The target is a bacterial glyoxalase. Its site combines one face of a helix with a neighboring stretch of loops and short strands.

Target sequence: MKIDHIAMYVNDLDAAKGFFTTYFGAQPGELYHNRKTGFRSYFLRFSDGARLELMQKPGTADAGKPPARTGYIHLALSVGSAEAVDALTARLRGDGYKVLSGPRTTGDGYYESCVLGIEGNQVEITV

The binder is an antibody Fv, starting from: VH: QITLKESGPTLVKPTQTLTLTCTFSGFSLSESRIVASWIRQPPGKALEWLASIFSDDTKKYNPSLKSRLTVTKDTSKNQVVLTMTNMDPVDTATYYCARIHARQGYYWGQGTLVTVSS VL: DIQMTQSPSSLSTSVGDRVTITCRASQDDNPGPAWYQQKPGKAPKLLITDTSNLRSGVASRFSGSGSGTDFTFTISSLQPEDVATYFCQQDGVGIWTFGQGTKLEIK

Predicted starting complex, target first:
């Protein structure tokens, strides 16, 4: 058993796609568009593993994203090395994204940072 | 089960180069998500971090000592090596190696006292 | 460079007393420092990570709090086995910085 994909609604589908392609090397598939409902989505592939589905639909509520809430809280992406964690975190900070923590070694031994990414969604960058 | 043991000279003359080896047992340095670190403590003084080496061979050095330090690893021997050039009596300290692994936690060696004197 | 300034440098108090040690970082430390206990002749032992996360197997009388640049380590009721030197430590981009230490004694 493995995770096939995870999904998130976004307000700006093209901007969200651009975020993951630009910073994480995501490879987008073709746009899916259900013209009856107005639903649109992209599946994003990374080097291996589960896909990310970005979805946009008219009328979707954008609730607040407090850091201590129930549900999925962040997406963690392995970038291959501590040097890569440092470089990508610095790039995101320099491009105006808020770094919530790190890079540093966590209490359970992971070297990582957490960044507030597109539309205020948390992304962990780890080895 | 997991053990770390520092080895090397206990007495070094000023200007000489110190080479210390940390030998790991109970796990392999070829595993991912490992950080091996060197920390020293002069007698009666604070801990001072020296260097770290990551599984991916990323190296980090204390900025104030960076020109004197080299850290390397040899996964076939399960060892991490610290080299510190131009030793001085103020470098007299207990030298520790430590290992951090995701999910397996933090481990420290017992330390080795290195005395720098003529 | 991040610096960690720890106070007091030494503390002598009685069994059962509340002990408070502070650590100030020269830059914001999020999620915050680790705290170590070191007994004479021994390697340091990690007690707390990320300001307040108590490590498994560490007694509940130990706690940590704080944010920004100001952090506090507390022993709610001092025990004889708590005689040690205590250090705060920050990891910033893989660079570790320790506080100067607080030597804790029982009078």
């Amino acid at each position: 058993m493995k995770i096939d994909h995870i999904a998130m609604y976004v307000n700006d589908l093209d901007a969200a796609k651009g975020f993951f392609t630009t910073y994480f090397g995501a490879q987008p598939g073709e746009l899916y568009h259900n013209r009856k409902t107005g639903f649109r989505s992209y599946f994003l592939r990374f080097s291996d593993g589960a896909r990310l589905e970005l979805m946009q639909k008219p009328g979707t509520a954008d609730a607040g994203k407090p850091p201590a809430r129930t549900g999925y809280i962040h997406l963690a992406l392995s970038v291959g090395s501590a040097e890569a964690v440092d470089a990508l975190t610095a790039r995101l900070r320099g491009d105006g994204y808020k770094v919530l923590s790190g890079p540093r070694t966590t209490g359970d031994g992971y070297y990582e940072s957490c960044v507030l990414g597109i539309e205020g969604n948390q992304v962990e960058i780890t080895v | 089960q997991i053990t770390l043991k520092e080895s090397g000279p206990t007495l070094v003359k000023p200007t000489q180069t110190l080479t210390l080896t940390c030998t790991f047992s109970g796990f392999s340095l070829s595993e991912s998500r490992i950080v091996a670190s060197w920390i020293r403590q002069p007698p009666g003084k604070a801990l001072e971090w020296l260097a770290s080496i990551f599984s991916d061979d990323t190296k980090k050095y204390n900025p104030s000592l960076k020109s004197r330090l080299t850290v390397t690893k040899d996964t076939s021997k399960n060892q991490v090596v610290l080299t510190m050039t131009n030793m001085d009596p103020v470098d007299t300290a207990t030298y520790y190696c430590a290992r951090i692994h995701a999910r397996q936690g933090y481990y420290w060696g017992q330390g080795t006292l290195v005395t720098v004197s003529s | 460079d991040i610096q960690m300034t720890q106070s007091p440098s030494s503390l002598s108090t009685s069994v059962g007393d509340r002990v408070t040690i502070t650590c100030r970082a020269s830059q914001d430390d999020n999620p915050g420092p680790a705290w170590y206990q070191q007994k004479p002749g021994k390697a340091p032992k990690l007690l707390i990570t990320d300001t307040s996360n108590l490590r498994s197997g560490v007694a509940s009388r130990f706690s940590g709090s704080g944010s920004g640049t100001d952090f506090t380590f507390t022993i709610s009721s001092l025990q004889p086995e708590d005689v040690a030197t205590y250090f705060c430590q920050q990891d910033g981009v893989g660079i570790w910085t320790f506080g100067q230490g607080t030597k804790l004694e029982i009078k």

On the target, the helix presents Ala82, Glu83, Asp86 and Arg93, and the adjoining stretch runs from Val99 to Tyr111. Binder residues carry a VH or VL label and are numbered sequentially along each chain, not by an antibody scheme. All structures here are computer models, and all effects on binding are predicted from them, not measured. Each design is compared with its parent, the best design up to that point.

VL Asp91 to Gly is predicted to be strongly unfavorable for binding. In the parent, this CDR-L3 aspartate lies against target Arg104 and hydrogen-bonds to both the backbone and side chain of target Thr105. Glycine has no side chain to do either, which may be why the model cannot place the antibody reliably.

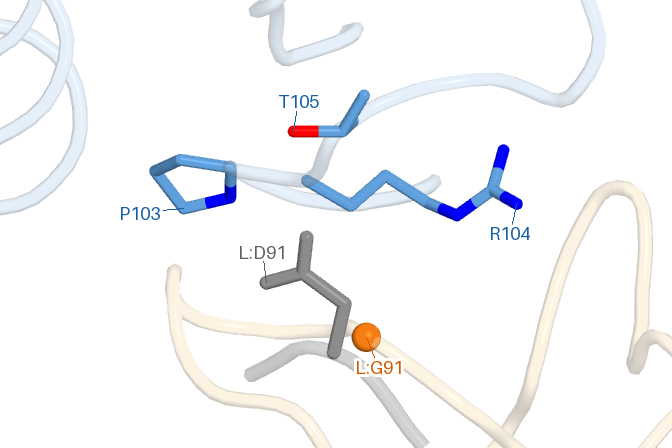
VL Asp91 to Gly, with the old side chain in gray, the new residue in orange, and target Pro103, Arg104 and Thr105 in blue. The close-ups each come from a single predicted structure, whose polar contacts are dashed; the text counts only contacts that most of the models share.

For VL Asp91 to Thr, the computed verdict is a large loss. Again no dependable binding mode emerges. Threonine can hydrogen-bond, but its short, branched, neutral side chain seems a poor substitute for the carboxylate at target Thr105.

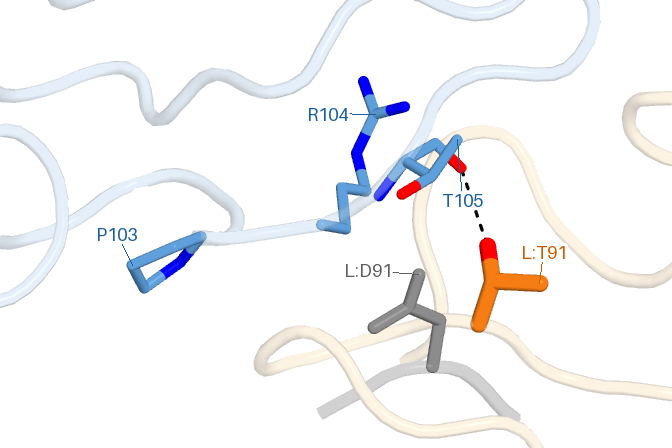
VL Asp91 to Thr, beside target Pro103, Arg104 and Thr105.

Were the binder to take on VH Arg33 to Val, VH Phe54 to Tyr and VL Pro31 to Asp, the expected result would be a large loss of binding. The original residues rest, respectively, on target Tyr110, on Ala82 and Tyr111, and on Arg104. The variant's placement is too uncertain to read new contacts, and no single mutation can be blamed.

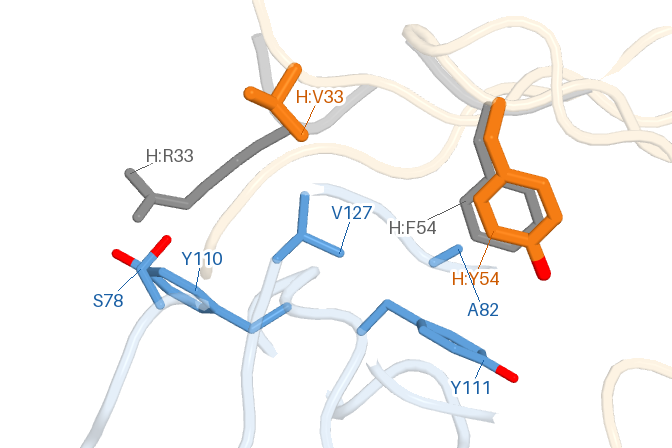
VH Phe54 to Tyr and VH Arg33 to Val, laid onto the parent's pose, with target Ser78, Ala82, Tyr110, Tyr111 and Val127.

VH Thr58 to Trp, VH Ala102 to Trp and VH Tyr106 to His: a much worse predicted binder. In the parent, these positions hydrogen-bond to the target backbone at Glu83, Gly109 and Thr106, respectively. Tryptophans may crowd such close approaches, but the model offers no trustworthy arrangement to confirm it.

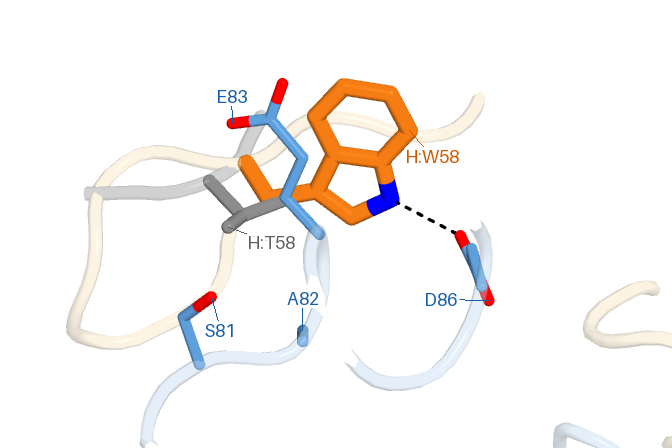
VH Thr58 to Trp, near target Ser81, Ala82, Glu83 and Asp86.

VL Asp50 to Thr is strongly unfavorable for modelled binding. The mutation removes the CDR-L2 salt bridge to target Arg104, and the antibody no longer docks convincingly. As this is the only change, it suggests that pairing the arginine with a negative charge matters.

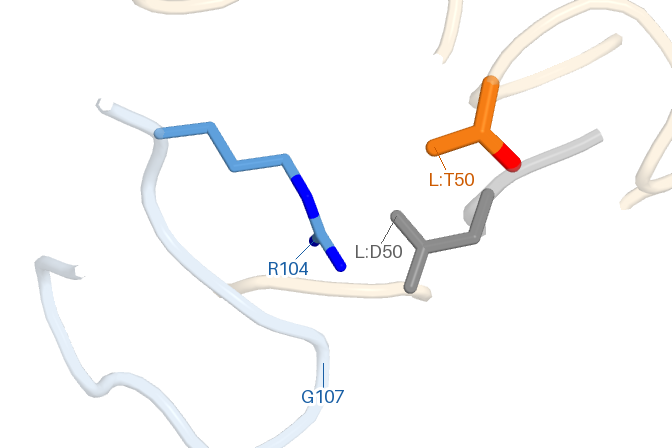
VL Asp50 to Thr, with target Arg104 and Gly107.

For VL Gly32 to Tyr, the predicted verdict is a gain. The CDR-L1 glycine makes no consistent contact, whereas tyrosine lies against target Ser101 and Arg104, probably covering surface that was left open. VL Asn30 gains packing with target Leu100, and VL Asp50 gains a hydrogen bond to the backbone of target Gly107. VL Arg55 loses its bond to that backbone, and VL Pro31 leaves target Arg104. This design becomes the parent.

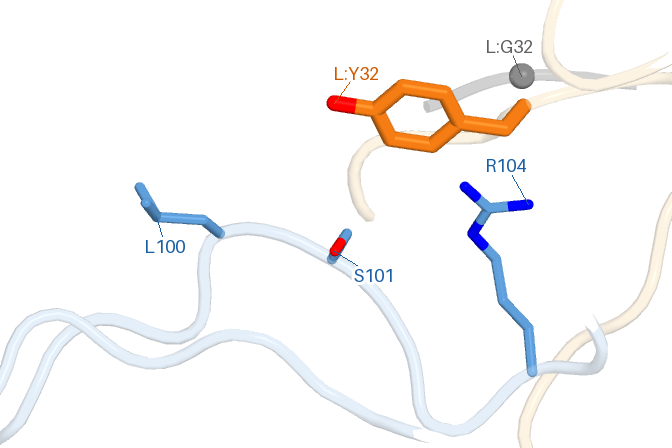
VL Gly32 to Tyr, beside target Leu100, Ser101 and Arg104.

With VH Arg33 to Thr, VH Thr58 to Tyr and VH Tyr106 to Thr, the expected result is a large loss of binding. In the current parent, VH Arg33 leans on target Tyr110 and hydrogen-bonds to Ser78 and the Val127 backbone, a reach threonine is unlikely to match. The other two positions bond to the target backbone at Glu83 and Thr106. The design has no reliable pose, and the three effects cannot be separated.

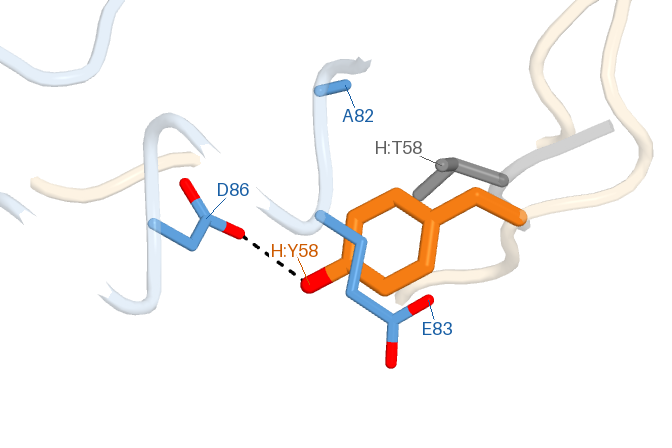
VH Thr58 to Tyr, near target Ala82, Glu83 and Asp86.

VH Arg33 to Ala, VH Tyr106 to Thr and VL Gly94 to Lys: a far worse binder by prediction. Two large contacting side chains shrink, while a long, charged one appears where the VL backbone hydrogen-bonds to target Tyr111. The binding mode is unresolved. Every design replacing VH Arg33 so far fares badly, though always alongside other mutations.

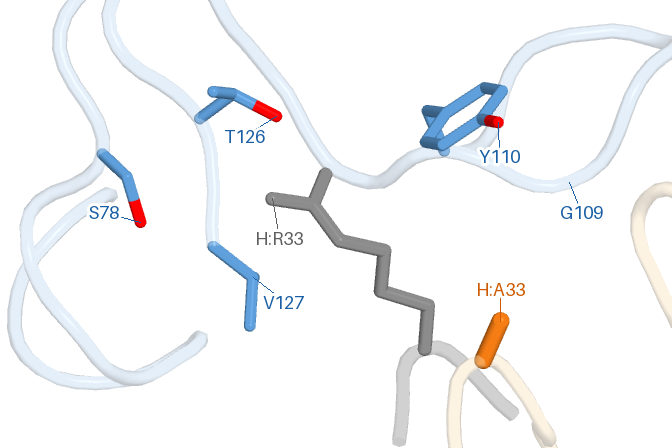
VH Arg33 to Ala, with target Ser78, Tyr110 and Val127.

VH His101 to Lys is predicted to be favorable for binding. Both residues only graze target Asp108 and Gly109, and neighboring VH Ile100 loses its contact with target Thr105, so the contacts do not explain the gain. A positive charge near the aspartate may help at a distance. The lysine is carried forward.

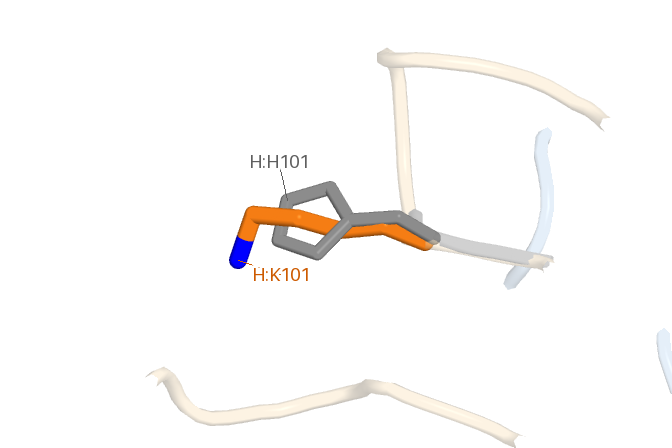
VH His101 to Lys, with no target residue close enough to be drawn.

For VH Arg103 to Gly, VL Asp91 to Glu and VL Gly94 to Leu, the computed verdict is a large loss. VH Gly103 keeps the backbone hydrogen bond to target Asp108 but gives up the salt bridge to it and the packing on target Tyr110. VL Leu94 loses the bond to target Tyr111, and adjacent VL Val93 loses its backbone bond to target Pro103, hinting that CDR-L3 shifts without its glycine. VL Glu91 retains the aspartate's contacts, although its own effect is not isolated. New contacts elsewhere, including a salt bridge from VL Asp29 to target Arg93, do not compensate.

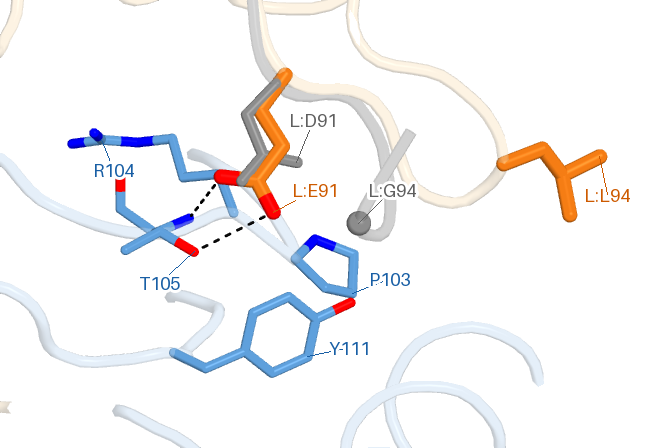
VL Asp91 to Glu and VL Gly94 to Leu, with target Pro103, Arg104, Thr105 and Tyr111.

Were the binder to take on VH Val35 to Ile, VH Asp56 to Glu and VL Gly92 to Tyr, predicted binding would improve. The longer isoleucine settles against target Thr105, which valine scarcely reaches. VL Tyr92 hydrogen-bonds to target Arg93, where glycine only brushes target Pro103. VH Glu56 preserves the contacts with target Ser81 and the Ala82 backbone, and VH Tyr106 gains packing on target Gly107. The added reach plausibly helps, but the credit belongs to the set, and all three mutations enter the parent.

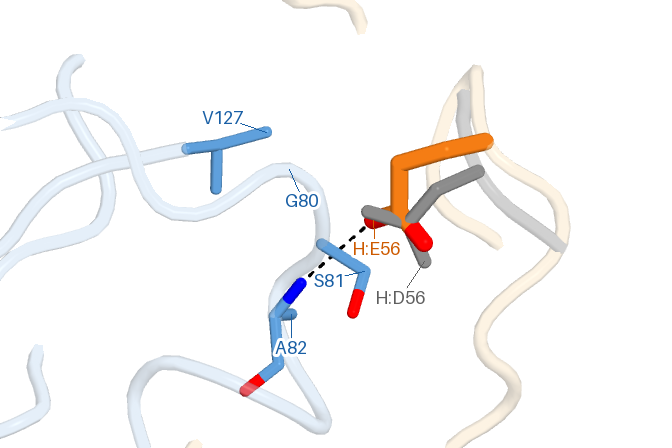
VH Asp56 to Glu, near target Gly80, Ser81, Ala82 and Val127.

VL Asp91 to Gln is unfavorable for computed binding. Glutamine keeps the hydrogen bonds to target Thr105 and rests against it, but no longer contacts target Arg104. Hydrogen bonding alone thus appears insufficient, and a negative charge beside the arginine probably contributes as well.

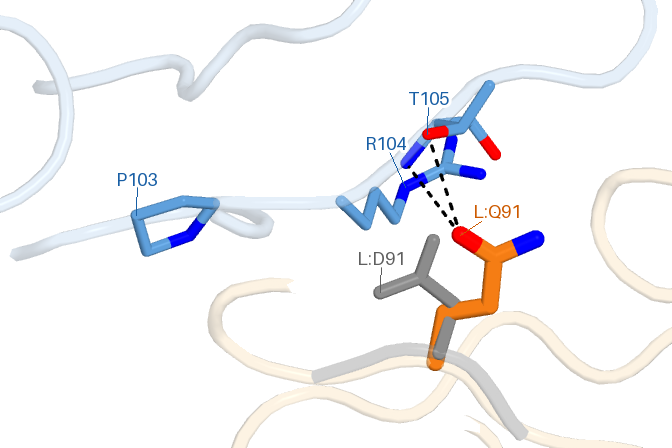
VL Asp91 to Gln, beside target Pro103, Arg104 and Thr105.

For VH Tyr106 to Glu, the predicted verdict is about neutral. Glutamate gives up the hydrogen bond to the target Thr106 backbone and the contact with Gly107, while VH Ile100 and VH Arg103 gain packing on target Thr105 and Asp108. Either these offset the loss or the tyrosine contributes little. The parent is unchanged.

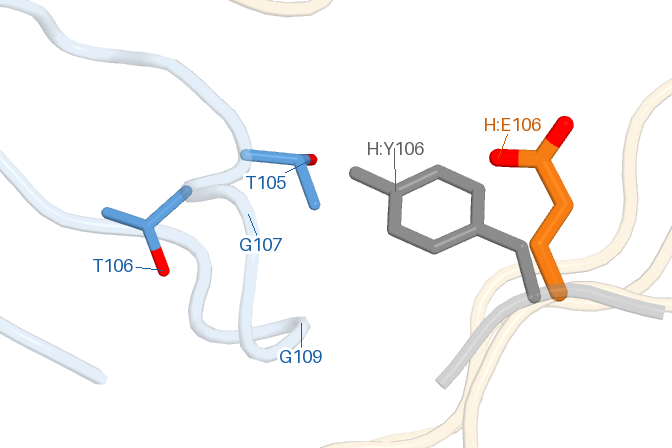
VH Tyr106 to Glu, with target Thr105, Thr106, Gly107 and Gly109.

With VL Tyr32 to Phe, essentially no change in binding is expected. Phenylalanine covers target Ser101 and Arg104 as tyrosine does, which suggests that the advantage over glycine comes from the ring and not the hydroxyl. Tyrosine stays.

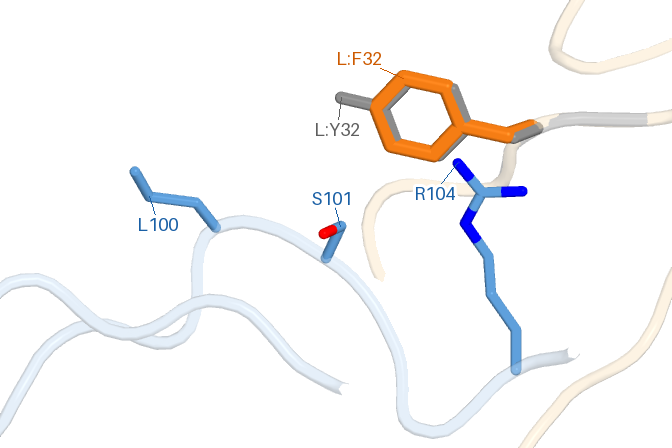
VL Tyr32 to Phe, beside target Leu100, Ser101 and Arg104.

VL Asp91 to Arg: a worse predicted binder. Arginine lies on target Thr105 and bonds to the backbone there and at Thr106, but loses the Thr105 side-chain bond and the contact with target Arg104, whose like charge may repel it. Farther away, contacts with target Ser78, Leu100 and Asp86 also lapse. Glutamine and arginine cost less than glycine and threonine, but they sit in a different parent, so the losses are not directly comparable.

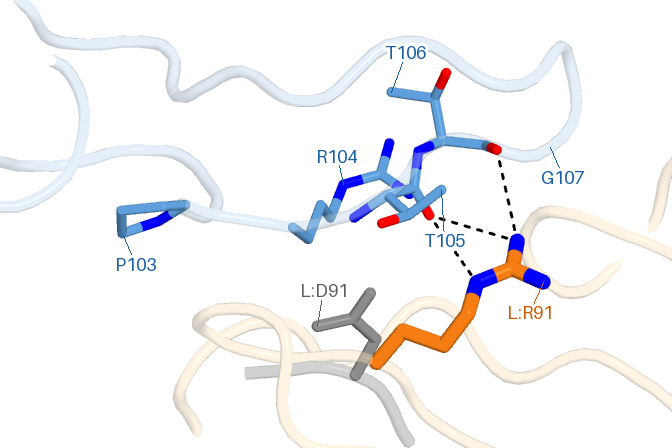
VL Asp91 to Arg, with the target stretch from Pro103 to Gly107.

VH Lys101 to Tyr is predicted to be unfavorable for binding. The glancing contact with target Asp108 and Gly109 disappears, and VH Tyr106 comes away from target Gly107. Lysine now outranks both histidine and tyrosine, consistent with a benefit from positive charge, though no salt bridge is seen.

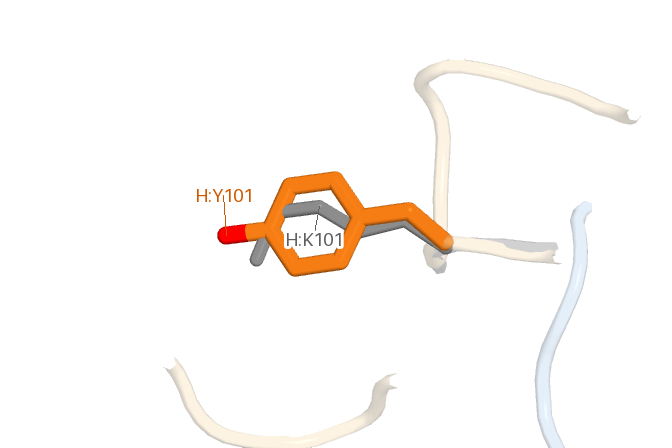
VH Lys101 to Tyr, with no target residue near enough to appear.

For VL Val93 to Tyr, the computed verdict is a gain. Tyrosine keeps valine's contact with target Asp86 and its backbone hydrogen bond with target Pro103, and adds packing against that proline. Aromatic rings often sit well on proline, and this one probably helps by spanning the helix and the loop. The mutation is kept.

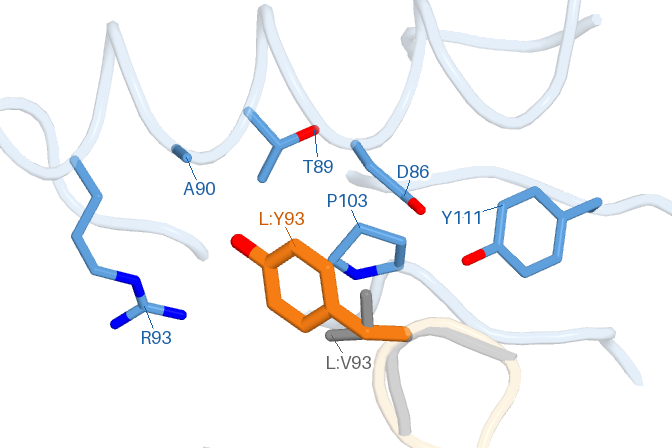
VL Val93 to Tyr, among target Asp86, Thr89, Arg93, Pro103 and Tyr111.

This last design is the best overall, and is predicted to bind far better than the start. It carries VH Val35 to Ile, Asp56 to Glu and His101 to Lys, together with VL Gly32 to Tyr, Gly92 to Tyr and Val93 to Tyr.

Final sequence: VH: QITLKESGPTLVKPTQTLTLTCTFSGFSLSESRIIASWIRQPPGKALEWLASIFSEDTKKYNPSLKSRLTVTKDTSKNQVVLTMTNMDPVDTATYYCARIKARQGYYWGQGTLVTVSS VL: DIQMTQSPSSLSTSVGDRVTITCRASQDDNPYPAWYQQKPGKAPKLLITDTSNLRSGVASRFSGSGSGTDFTFTISSLQPEDVATYFCQQDYYGIWTFGQGTKLEIK

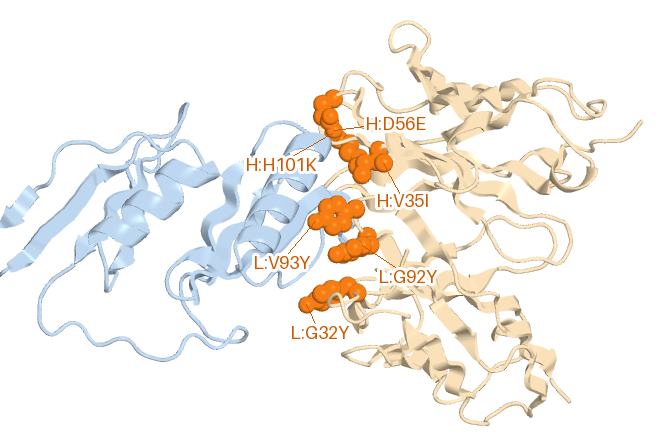
The whole final complex, with the target pale blue, the binder pale orange, and side chains that differ from the start as orange spheres.

The predictions favor a binder centered on target Arg104 and Thr105, with aspartates at VL 50 and VL 91 and an aromatic ring, tyrosine or phenylalanine, at VL 32. They also favor tyrosine at VL 93, against target Asp86 and Pro103, and lysine at VH 101, near target Asp108. Isoleucine at VH 35, glutamate at VH 56 and tyrosine at VL 92 are supported as a group.

With less certainty, since they change only in combinations, the predictions favor keeping the arginines at VH 33 and VH 103 against target Tyr110, phenylalanine at VH 54, compact residues at VH 58 and VH 102, and glycine at VL 94. VH 106 looks more forgiving, at least toward glutamate. The clearest thing to avoid is removing either negative charge beside target Arg104, and adding bulk where the binder's backbone already meets the target calls for care.